# Antibody Fv replacements against a Paenibacillus stalk domain-containing protein

The target was a stalk domain-containing protein from Paenibacillus.

Target sequence: MSCVTPVSKQLFVPAKAAFEAKGAKFSADTKVITVTKGSNKLEFPVYKSIATLNGKHSTLNGVIVFNGIDYFVPQQAIDLIQ

Starting Fv, with heavy (HC) and light (LC) chains each numbered sequentially: VH: QVQLVQSGAEVKKPGSSVKVSCKSSGGEFEYYAISWVRQAPGQGLDWMGGIFPVIEQTAYAQKFQGRVTISADIFSNTAYMELNSLTSEDTAVYFCARREYGDDGYVETVWGQGTTVTVSS VL: QSALTQPPAVSGTPGQRVTISCSGSDSNIGNRGVNWYQQFPGTAPKLLIYSNNKRPSVVPDRFSGSKSGTSASLAISGLQSEDEAEYYCAASGSPFTKQVFGGGTQLTVL

A model of the two together, with the target as the first chain:
Amino acid sequence: MSCVTPVSKQLFVPAKAAFEAKGAKFSADTKVITVTKGSNKLEFPVYKSIATLNGKHSTLNGVIVFNGIDYFVPQQAIDLIQ
Amino acid sequence: QVQLVQSGAEVKKPGSSVKVSCKSSGGEFEYYAISWVRQAPGQGLDWMGGIFPVIEQTAYAQKFQGRVTISADIFSNTAYMELNSLTSEDTAVYFCARREYGDDGYVETVWGQGTTVTVSS
Amino acid sequence: QSALTQPPAVSGTPGQRVTISCSGSDSNIGNRGVNWYQQFPGTAPKLLIYSNNKRPSVVPDRFSGSKSGTSASLAISGLQSEDEAEYYCAASGSPFTKQVFGGGTQLTVL
């Protein structure tokens, strides 16, 4: 077996802390994460790889997960809000 | 459909260790936590701990803390449980289970077939 | 000594409705969803009920669950001989990532 790992890990971050650090308002329930900043509204269905920003869909490169304490999202999701 | 297939039965001597594998098929392995639960003969289910692969987080029941190591390899879709310093009280069937988040807690939704570990003195 | 208390055994006859109780505390059932598992001898547990009263689609609707305060109940209506098994309640504990199982209840169908 090669010594080189064939697949790079996707960076996952705690969503609440990461979005709040960008000045966004974070809320979540068992079905969806909602992030607002100014007039922008970003939504992430939990355990899906889908995001909507003001109704416009995009696909994430990882699945939204919850560990019982925090929601975790791929870094790509954090980058969707300015 | 997700299935969990565990490694075969083991016979161990006291003081040794055992490492049980749990291979996942048909699912997105890294996005779901895997629990390890054991059942001694004639006894109930005893949660040992678990791992959430994508975020590299582990949790252990206090009674197993220091003796159990749970790990995962996302490239082979396999979770592992290693139990050290075995005694006859560790004779049990060891199950892995995929955890999913329900509305208000975790749920073990898919179970492996179990691995019998016999510790004979 | 399980943190969730179940009767060790219950019995019924075909066609009856039986219930299995599960008693816990505020650190588990009181603030967490209750799951129920069915286990036949020599096999792995199978999810029967989750989040107190929700049923996977493959589970017959004669199985139902409920929760009140720190207690939960599994009900089996129209009891059948193939329901003879061990039944476990479970809930997330404290901390939330921990799982707590009841001691199990052997159901005998007479």

All structures and binding effects described here were predicted by computation, and nothing was measured.

## HC Y106F + LC N31S

The candidate with HC Y106F + LC N31S ranked higher than the starting design and became the template, the running best on which later replacements were made. In CDR-H3, HC Tyr106 had hydrogen-bonded to the backbone of target Phe66 and Asn67. Phenylalanine gave up those bonds but stayed against Asn67 and also reached target Gly68, while LC Pro95 gained contact with target Ile69. LC position 31, in CDR-L1, had no lasting contact with either side chain. The tyrosine hydroxyl therefore seemed dispensable, although neither replacement could be credited alone.

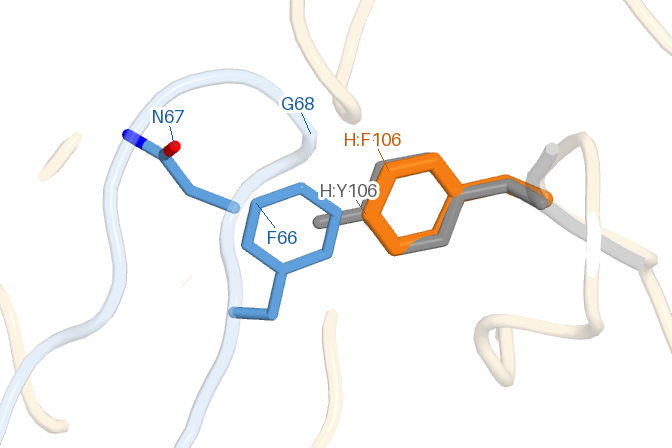
HC Y106F with target Phe66, Asn67 and Gly68, showing the old side chain in gray, the new one in orange and the target residues in blue. Here and below, any dashes link polar atoms that lie close in one sampled model; the description keeps to bonds found in a majority of the models.

## HC D103L

HC D103L left the modelled interaction about as strong as the template's and was not adopted. HC Asp103, in CDR-H3, had only grazed target Thr30 and Lys31, whereas leucine settled against Thr30 and Tyr47. Meanwhile, HC Tyr32 lost target Tyr47, HC Val54 lost target Val65, and HC Tyr101 lost target Phe66. The new hydrophobic contacts may simply have offset those given up.

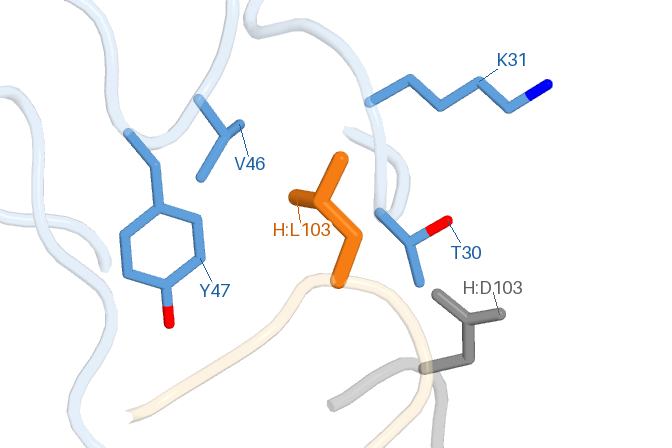
HC D103L with target Thr30, Lys31, Val46 and Tyr47.

## HC Y31P

With HC Y31P, the modelled interaction got much weaker, so the template kept its tyrosine. HC Tyr31, in CDR-H1, had spread across target Phe12, Gly62, Val63 and Val65. Proline held only Val63, and the framework residue HC Phe75 lost contact with target Pro6. A small ring probably could not cover this broad hydrophobic patch, and proline's constrained backbone may also have altered the loop.

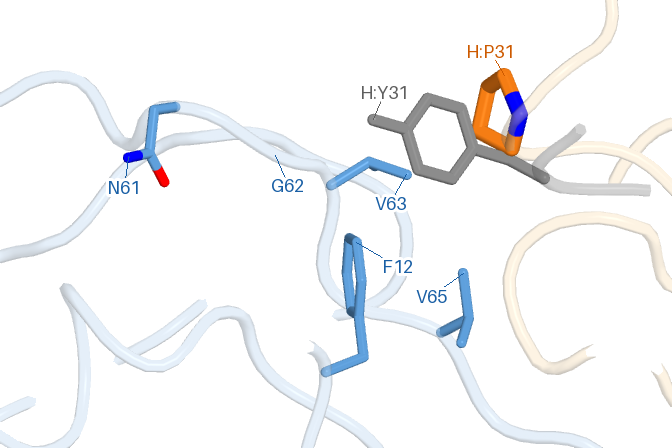
HC Y31P beside target Phe12, Gly62, Val63 and Val65.

## HC V54L

The HC V54L candidate ranked far lower than the template and was dropped. HC Val54, in CDR-H2, had rested against target Phe12 and Val65. The leucine version could not be placed reliably on the target, so its contacts were unknown. Leucine is also hydrophobic but is longer and branches farther from the backbone, which suggested that this site had little room for a different shape.

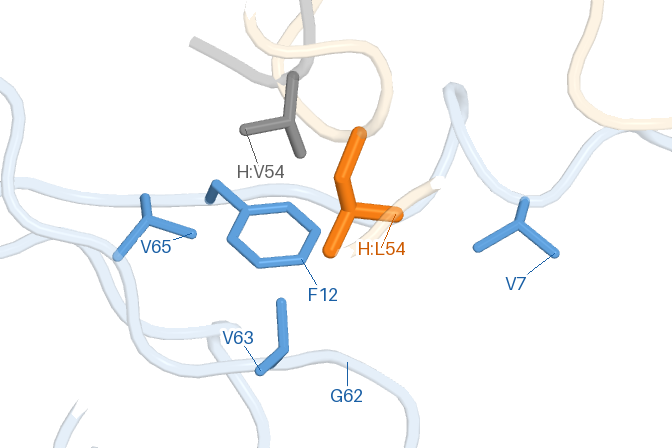
HC V54L with target Val7, Phe12, Val63 and Val65.

## HC F52M + LC F96V

Combining HC F52M + LC F96V made the modelled interaction much weaker, and neither replacement was kept. In CDR-H2, HC Met52 met target Val65 and Asn67, as phenylalanine had. In CDR-L3, LC Phe96 had lain against target Asn67 and formed a backbone-to-backbone hydrogen bond with it; valine lost both and touched target Gly68 instead.

Elsewhere, HC Ile55 lost target Asn67 and LC Pro95 lost target Ile69, while HC Glu56 gained packing with target Lys9 and HC Tyr101 with target Gly68. A looser hold around Asn67 was a plausible cause, but the effects of the two replacements could not be separated.

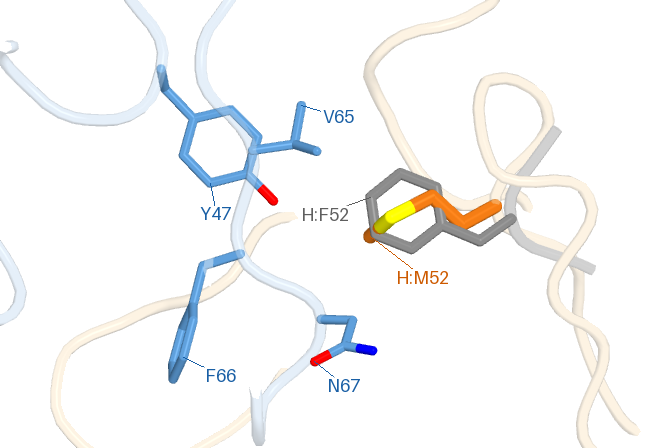
HC F52M with target Tyr47, Val65, Phe66 and Asn67.

## HC Y31A + HC E56Q

HC Y31A + HC E56Q ranked far lower, leaving the template unchanged. Where HC Tyr31 had covered the patch around target Phe12, alanine merely brushed target Tyr47 and Val63. In CDR-H2, HC Glu56 had formed a salt bridge with target Lys9, and neutral glutamine made no persistent contact. HC Phe75 gained contact with that lysine. Losing either the aromatic surface or the charge pair could have mattered, though the earlier proline result was consistent with a need for the tyrosine.

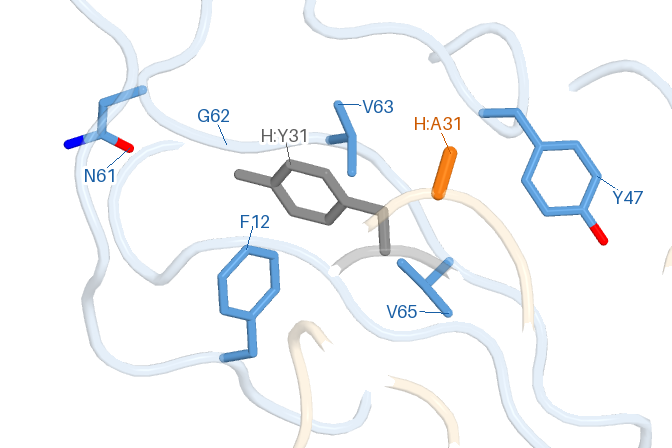
HC Y31A with target Phe12, Tyr47, Gly62, Val63 and Val65.

## LC P95G

The modelled interaction got stronger with LC P95G, and this candidate became the template. LC Pro95, in CDR-L3, had leaned on target Ile69, while glycine only skimmed target Asn67, Gly68 and Ile69. HC Phe52 gained target Phe66, and HC Tyr31 lost target Gly62. Since direct contact at the replaced position lessened, the benefit may have come from a smaller, more flexible residue letting the neighboring loops settle.

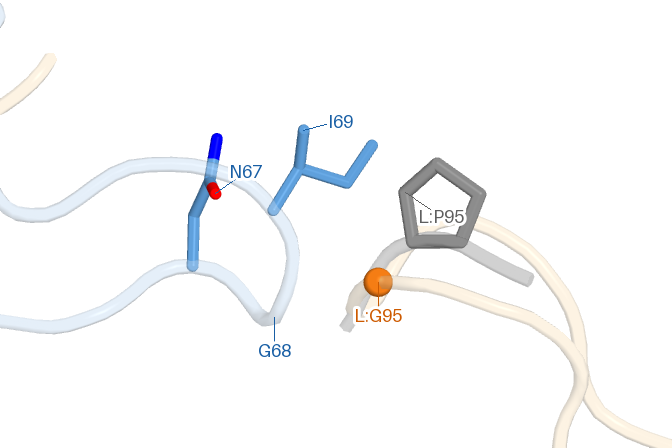
LC P95G beside target Asn67, Gly68 and Ile69.

## HC E30Q

HC E30Q ranked higher than the template and was carried forward. Neither glutamate nor glutamine at this CDR-H1 position held a steady contact with the target, but the adjacent HC Tyr31 regained target Gly62. Removing a negative charge while keeping a polar side chain of similar size may have helped the loop sit beside the hydrophobic patch, although the evidence was indirect.

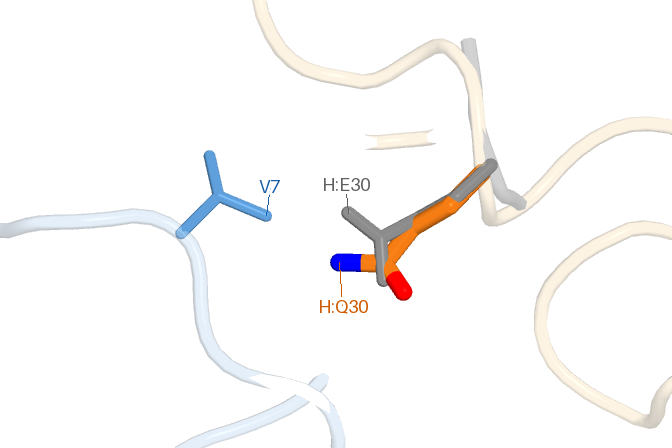
HC E30Q with target Val7.

## HC I55N

After HC I55N, the candidate ranked far lower, and the template retained isoleucine. HC Ile55, in CDR-H2, had fitted against target Asn67 and Phe72. With asparagine, no trustworthy arrangement of the complex emerged. A polar amide was probably a poor substitute for a branched hydrocarbon next to the target's aromatic ring.

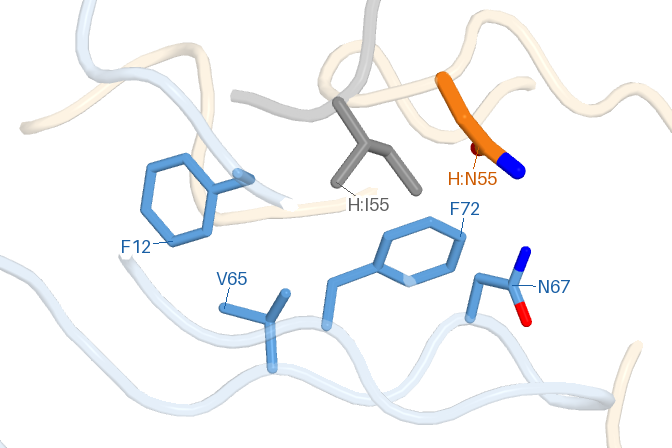
HC I55N with target Phe12, Val65, Asn67 and Phe72.

## LC Q99S

LC Q99S made no appreciable difference to the ranking and was not taken up. This CDR-L3 position had no sustained contact with the target before or after. Exchanging one neutral polar side chain for a shorter one apparently mattered little outside the contact surface.

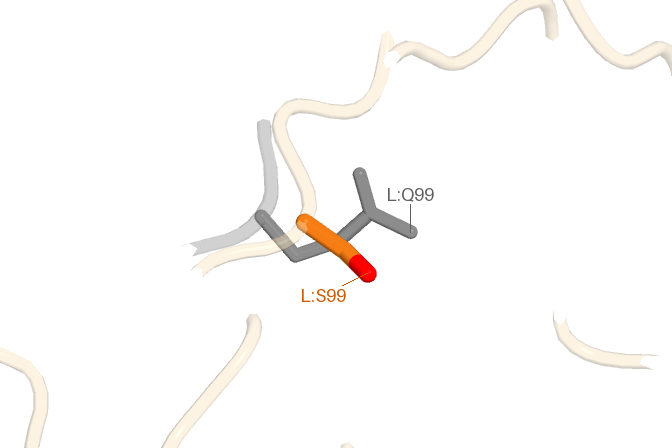
LC Q99S, with no target residue near enough to be drawn.

## HC F106W

The candidate carrying HC F106W ranked about level with the template, so phenylalanine stayed. HC Phe106 had contacted target Asn67 and Gly68. Tryptophan kept only Asn67, while LC Gly95 gained a backbone-to-backbone hydrogen bond with target Gly68. Tyrosine, phenylalanine and tryptophan all reached Asn67 from this position, suggesting that it accepted several aromatic rings without rewarding extra size.

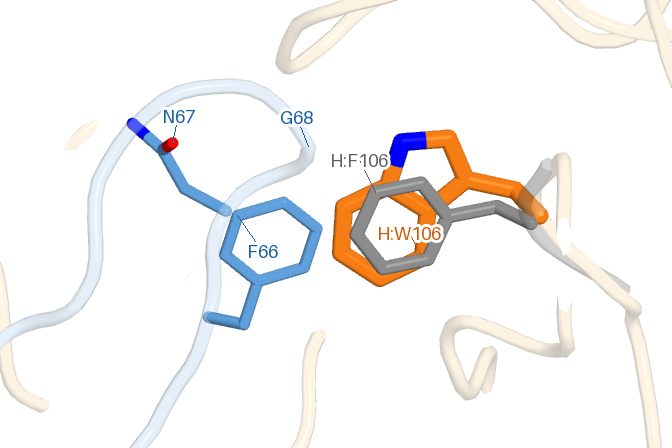
HC F106W beside target Phe66, Asn67 and Gly68.

## HC Q57S + HC Y101Q

Together, HC Q57S + HC Y101Q ranked far lower than the template and were discarded. HC Gln57, in CDR-H2, had hydrogen-bonded to target Asn67, and HC Tyr101, in CDR-H3, had lain against target Phe66 and Gly68. The new complex was too uncertain for contacts to be assigned. Serine may have been too short for the hydrogen bond, and glutamine lacked the flat ring of tyrosine; either or both could have been responsible.

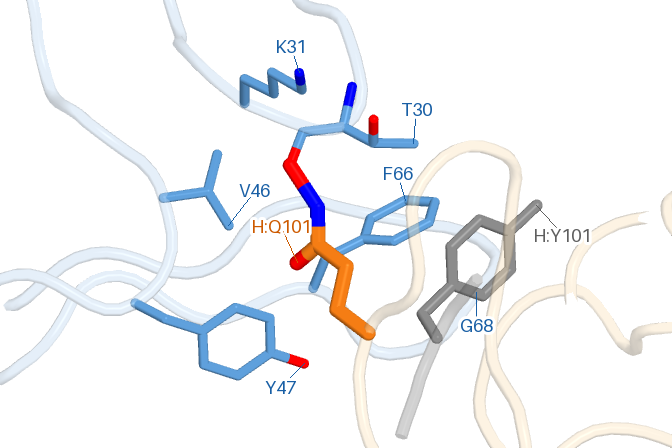
HC Y101Q with target Thr30, Tyr47, Phe66 and Gly68.

## LC G95N

LC G95N weakened the modelled interaction, and glycine remained in the template. Asparagine pressed against target Ile69, which glycine had only skimmed. HC Tyr101 gained target Tyr47 and LC Phe96 gained target Phe66 and Gly68, but HC Phe106 lost Gly68. Added contacts thus did not ensure a higher rank. Both proline and asparagine engaged Ile69 and ranked below glycine, which suggested that this loop position was better served by flexibility or by the absence of a side chain.

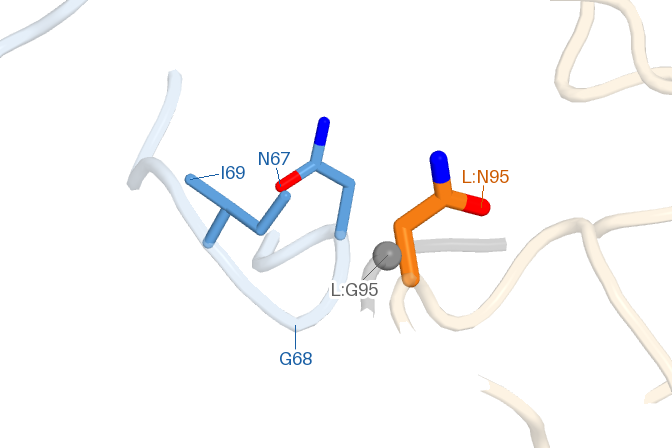
LC G95N beside target Asn67, Gly68 and Ile69.

## HC Y32M + LC F96V

The modelled interaction became much weaker with HC Y32M + LC F96V, and the template stood. HC Tyr32, in CDR-H1, had rested on target Tyr47, but methionine found no stable partner. LC Val96 made only glancing contact with target Asn67 and lacked the backbone hydrogen bond of LC Phe96. HC Tyr101 gained target Thr30.

That hydrogen bond disappeared in both candidates containing LC F96V, so the phenylalanine may have helped position its own backbone. The replacement was never tested alone, however, and its share of the loss remained unknown.

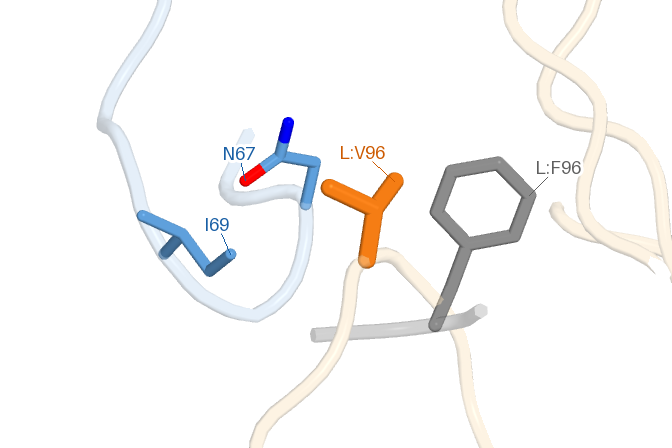
LC F96V with target Asn67 and Ile69.

## HC Q30L

HC Q30L ranked lower than the template and was set aside. Like glutamine, leucine made no lasting contact with the target, so the contacts did not explain the result. Glutamine had now outranked both glutamate and leucine, perhaps because a neutral but polar side chain suited this position at the edge of the interface.

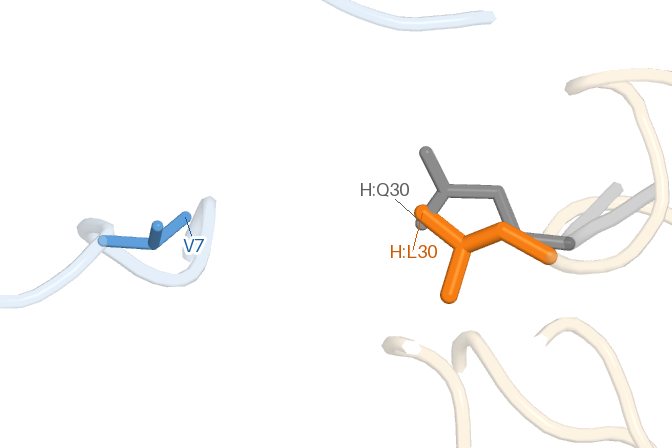
HC Q30L with target Val7.

## HC I55K

With HC I55K, the candidate ranked far lower than the template and was not retained. Isoleucine had sat against target Asn67 and Phe72, whereas the lysine version had no dependable placement on the target. As with asparagine, the likely difficulty was putting a water-seeking group, this time long and charged, where a compact hydrophobic one had fitted.

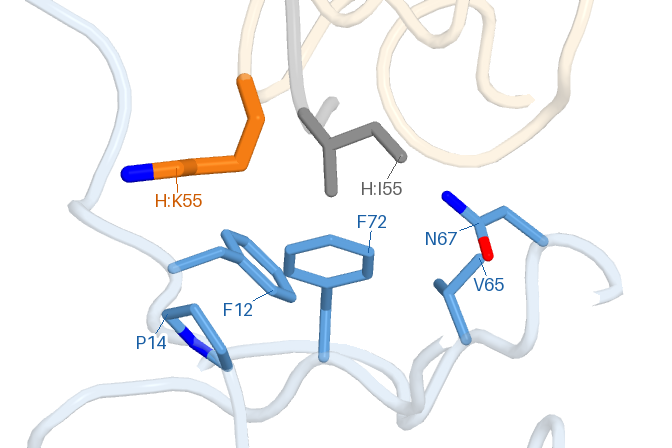
HC I55K with target Phe12, Pro14, Val65, Asn67 and Phe72.

## HC E30Q + HC Y106F + LC N31S + LC P95G

The best design overall carried HC E30Q + HC Y106F + LC N31S + LC P95G. It ranked far higher than the starting Fv, and its interface was predicted with confidence.

Final sequence: VH: QVQLVQSGAEVKKPGSSVKVSCKSSGGEFQYYAISWVRQAPGQGLDWMGGIFPVIEQTAYAQKFQGRVTISADIFSNTAYMELNSLTSEDTAVYFCARREYGDDGFVETVWGQGTTVTVSS VL: QSALTQPPAVSGTPGQRVTISCSGSDSNIGSRGVNWYQQFPGTAPKLLIYSNNKRPSVVPDRFSGSKSGTSASLAISGLQSEDEAEYYCAASGSGFTKQVFGGGTQLTVL

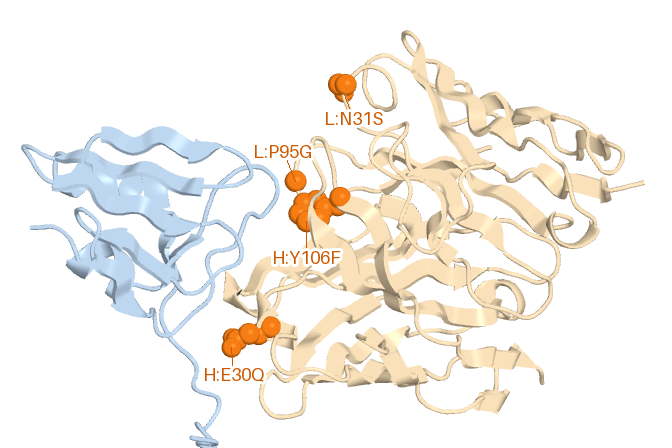
The whole final complex, with the target in pale blue, the binder in pale orange and side chains that differ from the start as orange spheres.

## What the predictions favored

The predictions favored close hydrophobic coverage of target Phe12, Val63, Val65 and Phe72. This came from a broad aromatic ring at HC Tyr31, with compact branched side chains at HC Val54 and HC Ile55. Single replacements at each of these positions ranked far lower, making them the clearest ones to preserve.

The target loop from Phe66 to Gly68 was met by the aromatic residues HC Phe52, HC Tyr101 and HC Phe106, and target Asn67 formed hydrogen bonds with HC Gln57 and the backbone of LC Phe96. HC Tyr32 against target Tyr47 and the salt bridge from HC Glu56 to target Lys9 completed the interface. HC position 106 tolerated tryptophan and appeared not to need a hydroxyl. The predictions supported keeping the others, though only through paired replacements.

The gains that could be traced to single replacements came beside these contact residues, from glycine at LC position 95 and neutral, polar glutamine at HC position 30. The predictions disfavored small residues at HC 31, the longer leucine at HC 54, polar or charged groups at HC 55, leucine at HC 30, and proline or asparagine at LC 95.